# Binder replacements against a Bacillales nucleotide-binding protein

The target is a CobQ/CobB/MinD/ParA nucleotide binding domain-containing protein from Bacillales. Its site is a mostly helical surface, which an 83-residue minibinder meets with two helices.

Target sequence: MRDQAESLRLRLNRRNEQSATKAIAITSGKGGVGKSNVSLNFSIMLSKRGFRVLLLDMDIGMGNIDILLGQSSHATIIDLFYERFSLYELIKNGPENISFIAGGTGLANIFTMDEEKVDFFLTQLQLVSEQYDYLIFDMGAGISEDRLRLLKAVHEIFIVTTPEPTAMTDAYAMMKYVHMQEKNIPFYVIVNRAQTDQEGRDTLRRLKSVAKQFLNKDIIPLGVLPEDRSVYKAVVRQTPFLLFDPASKISRAMYMLTDRYLSARAMDEERVQRSFNFFARLRHFLLER

Starting binder sequence: GLKEEIEKLLAEMQVVTDAQNVLQKDLDDYYDDYKGITGDGSITEEAYLAKKEKFDKIYNAKMVVLNAKLRKLFSVEDEYDAQ

All structures and binding outcomes here are computed, and none is measured. Each mutant is made from and compared with the reference, the best design so far.

## 1. N67W

Binder N67, in helix 2, only grazes target T169, D170 and A173. What is the expected effect of N67W on binding?

It is expected to diminish binding sharply, so N67 stays. The mutant has no reliable pose, perhaps because tryptophan is too bulky to fit against this target helix.

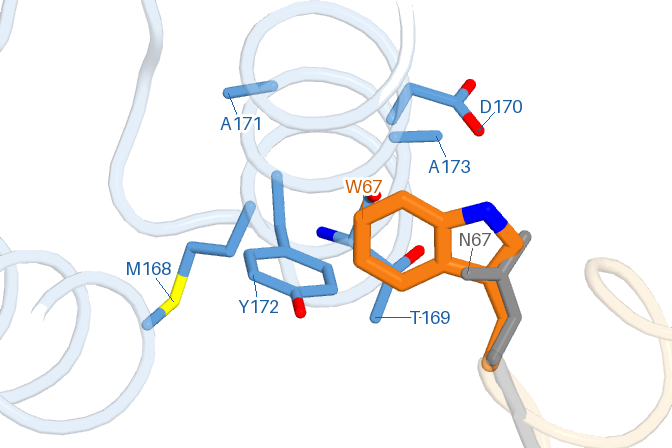
N67W overlaid on the reference pose, with the old side chain gray, the new one orange and target residues, including T169, D170 and A173, blue. Dashes in these pictures mark polar contacts in a single prediction; a bond that most other predictions lack is treated as absent in the text.

## 2. F74D

Binder F74, in helix 2, rests against target M168 and R206. Does F74D weaken or strengthen the association?

It greatly weakens the predicted association and is dropped. No dependable complex emerges. Aspartate could in principle pair with R206, but probably cannot replace the ring's nonpolar surface.

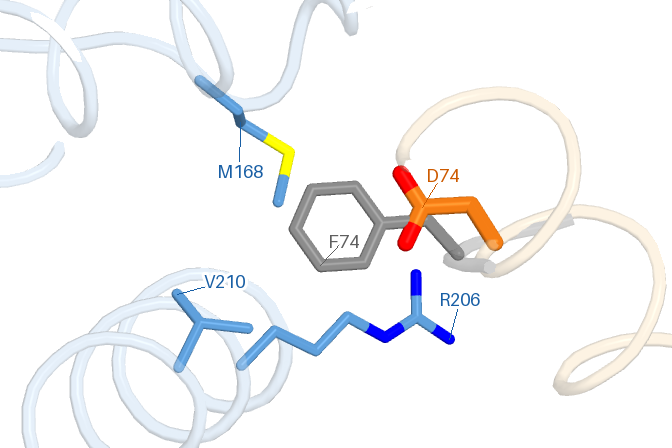
F74D overlaid on the reference pose, beside target M168, R206 and V210.

## 3. Q14I

Binder Q14, in helix 1, lies against target F214. Would Q14I make the binder better?

Probably not; it looks far worse in the prediction, and Q14 remains. The binder cannot be placed with confidence, so no contacts explain the result. Isoleucine's branching near the backbone may fit poorly here.

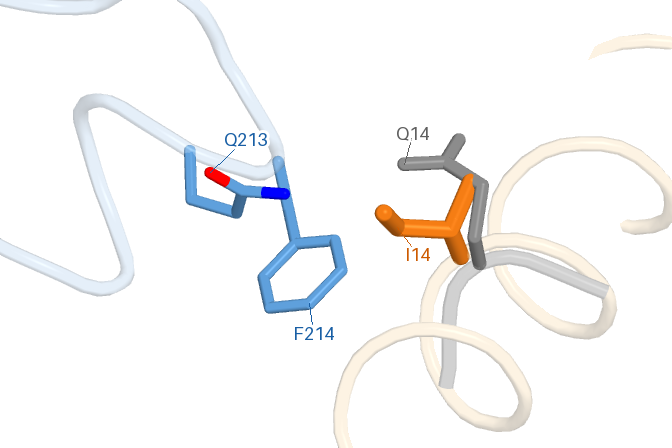
Q14I overlaid on the reference pose, near target Q213 and F214.

## 4. L66F

Binder L66, in helix 2, touches target K176. How is L66F expected to affect binding?

It is expected to enhance binding, and this mutant becomes the reference. F66 meets target Y172 and F214, suggesting that the larger ring bridges two aromatic side chains.

Elsewhere, binder Y59 reaches target K176, binder M63 meets target Y172, and binder F74 gains a backbone hydrogen bond with target R206. Binder Y31 loses its packing against target E288.

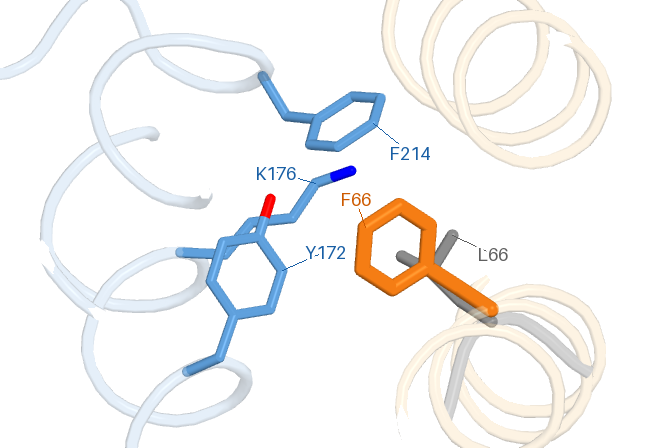
L66F with target Y172, K176 and F214.

## 5. T17F

Binder T17, in helix 1, lightly brushes target K176 and F214. Does T17F loosen or tighten the association?

It is predicted to loosen it severely, so T17 is kept. The mutant's placement is uncertain; there may be no room for another ring beside F214.

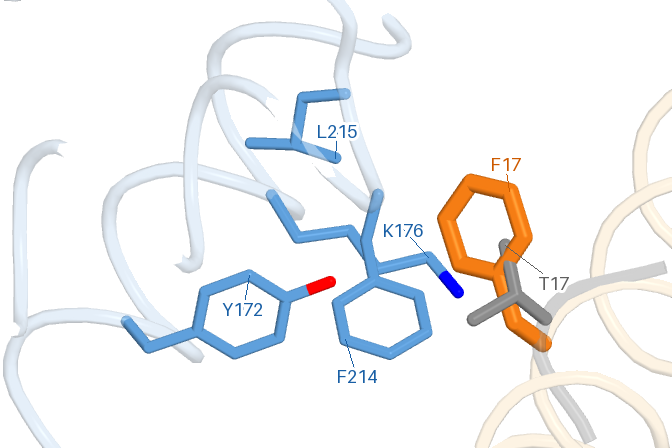
T17F with target Y172, K176, F214 and L215.

## 6. Q14L

Binder Q14 still leans on target F214. Would Q14L improve the binder?

Probably not; the modelled mutant looks worse and is set aside. L14 scarcely reaches F214, although binder R71 gains contact with target T166. Unbranched glutamine may lie along the ring more easily than leucine does.

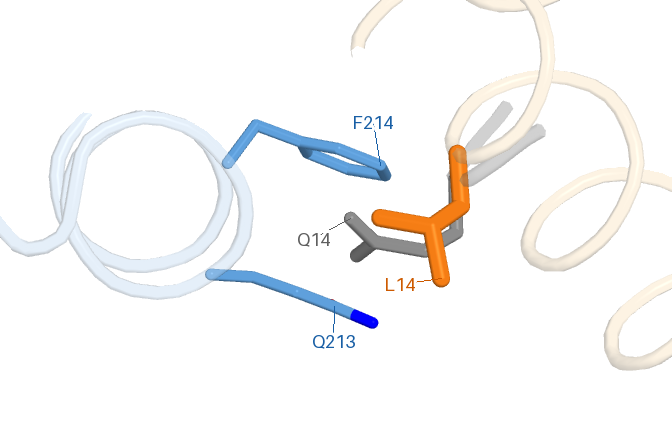
Q14L beside target Q213 and F214.

## 7. Y31L

Binder Y31, in helix 1, hydrogen-bonds to target E288. What should Y31L do to binding?

It is expected to have little effect, and the reference stands. L31 makes no lasting target contact. Binder K35 gains a salt bridge with E288, while binder M63 loses touch with target K176. The tyrosine's bond seems dispensable, or the new bridge may offset its loss.

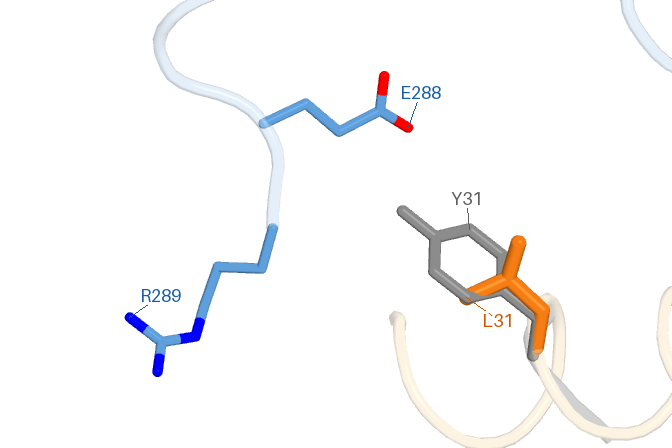
Y31L near target E288 and R289.

## 8. Q20R

Binder Q20, in helix 1, lies along target K176 and hydrogen-bonds to it. Does Q20R weaken or strengthen the association?

The computed association is much weaker, so Q20 stays. No trustworthy pose is found. A likely cause is that arginine trades a hydrogen-bond acceptor for a positive charge next to the positive lysine.

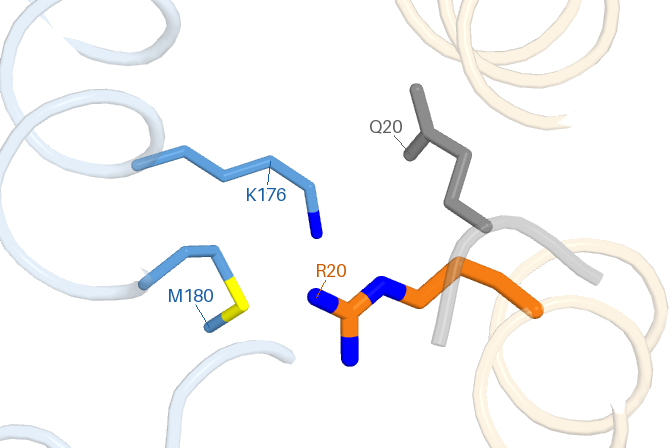
Q20R with target K176 and M180.

## 9. D78I

Binder D78, late in helix 2, forms a salt bridge with target R206. Would D78I make the binder better?

Probably, yes; it is predicted to be far better and becomes the reference. I78 settles against P165 in a target loop, as does binder F74. Binder R71 gains contact with target T166 and a backbone hydrogen bond with target T169.

Binder Q20 loses its packing against target K176, and binder Y31 and K52 lose their polar links to target E288 and E145, respectively. Covering the nonpolar proline apparently outweighs these losses and that of the old salt bridge.

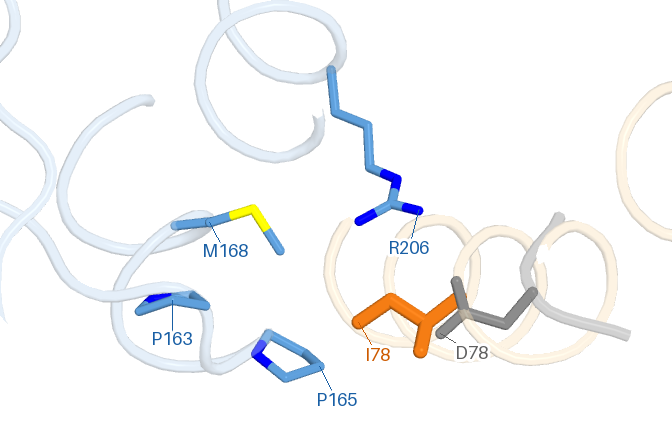
D78I with target P163, P165, M168 and R206.

## 10. L70Y

Binder L70, in helix 2, nestles among target T169, Y172 and V210. What is the expected effect of L70Y?

Binding is expected to fall steeply, and L70 is retained. The mutant lacks a convincing pose. A hollow that suits leucine probably cannot hold tyrosine's longer, polar-tipped side chain.

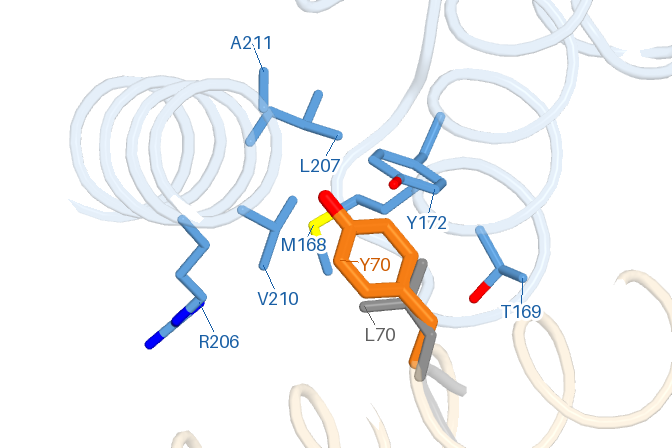
L70Y overlaid on the reference pose, among target residues including T169, Y172 and V210.

## 11. M63D

Binder M63, in helix 2, sits against target K176. Does M63D loosen or tighten the association?

It tightens the predicted association, and the replacement is carried forward. D63 forms a salt bridge with K176, whose positive charge is presumably better served by a carboxylate than by methionine.

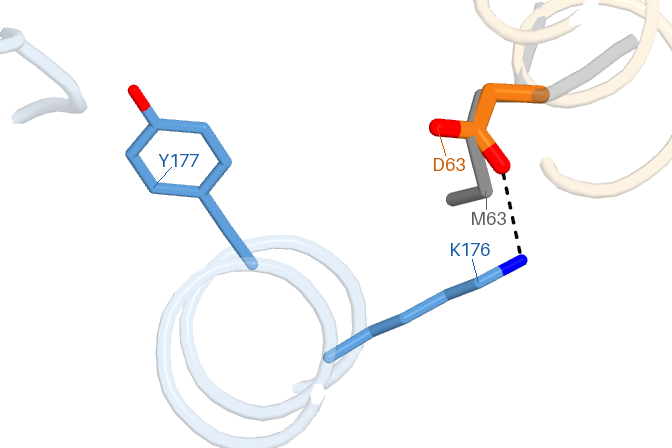
M63D beside target K176 and Y177.

## 12. T17V

Binder T17 now rests against target F214. Would T17V improve the binder?

Probably not; the prediction looks about the same, so the reference holds. V17 also touches F214. Valine resembles threonine in shape, so this result and T17F together suggest that size matters more here than the hydroxyl.

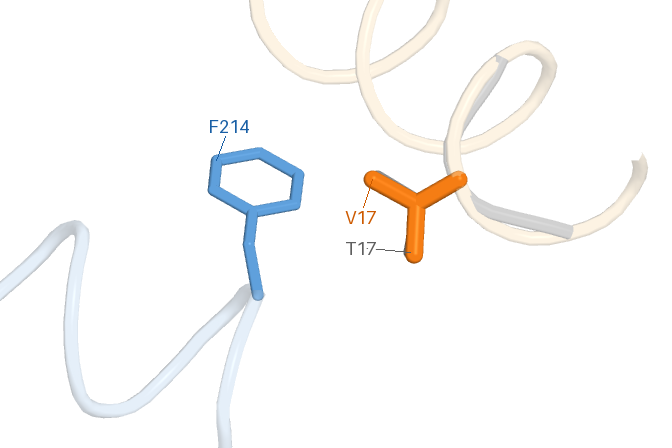
T17V beside target F214.

## 13. E77K

Binder E77, in helix 2, lies against target R206 and forms a salt bridge with it. How is E77K expected to affect binding?

Essentially no effect is expected, and E77 stays. K77 loses the bridge but still touches R206, while binder F74 and I78 gain contacts with target T169 and R206, respectively. The bridge may contribute little, or the added packing may compensate.

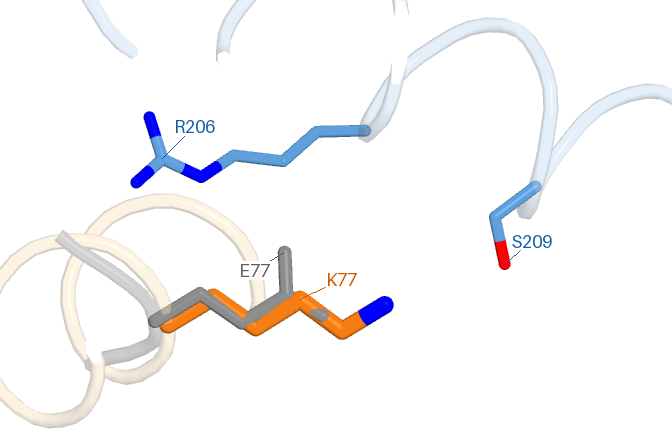
E77K near target R206 and S209.

## 14. Q14L

Binder Q14 still contacts target F214 in a reference that now includes D78I and M63D. Does Q14L weaken or strengthen this association?

It is predicted to do neither, and Q14 is kept. L14 again only skims F214, and binder F74 gains contact with target T169. The contacts do not clearly explain the difference from mutant 6; an interface improved elsewhere may be more tolerant.

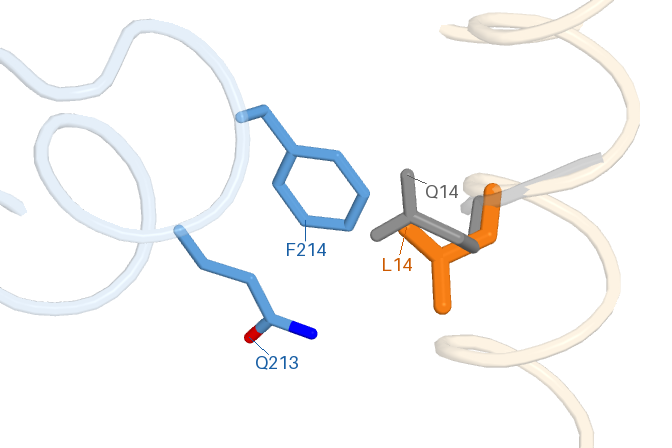
Q14L with target Q213 and F214.

## What the target wants from a binder

The best design combines L66F, D78I and M63D. It is predicted to be far better than the start, with a confidently modelled interface.

Final binder sequence: GLKEEIEKLLAEMQVVTDAQNVLQKDLDDYYDDYKGITGDGSITEEAYLAKKEKFDKIYNAKDVVFNAKLRKLFSVEIEYDAQ

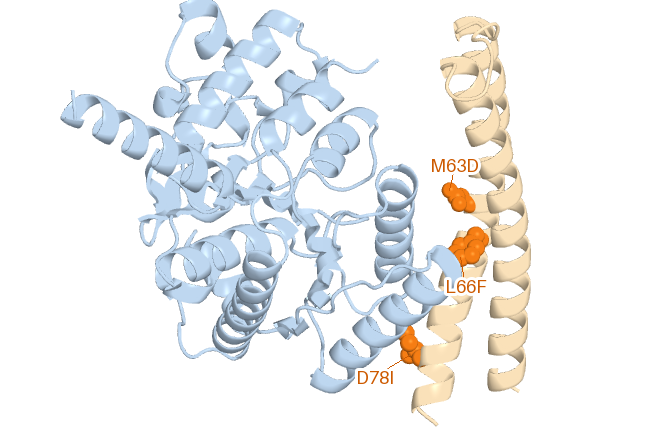
The final complex, with the target pale blue, the binder pale orange and side chains that differ from the start as orange spheres.

The predictions favor a nonpolar stripe along binder helix 2. It has an aromatic ring at 66 against target Y172 and F214, leucine at 70 among target T169, Y172 and V210, phenylalanine at 74 over target M168 and R206, and isoleucine at 78 on target P165.

Around target K176, they favor an acidic side chain at binder position 63 and a neutral hydrogen-bond partner at 20. Helix 1 covers target F214 with binder L10, M13, Q14 and a compact threonine or valine at 17. The polar contacts of binder Y31 and E77 appear optional.

On the binder, the predictions argue against bulky rings at 17, 67 and 70, aspartate at 74, arginine at 20 and isoleucine at 14, where leucine is at best neutral.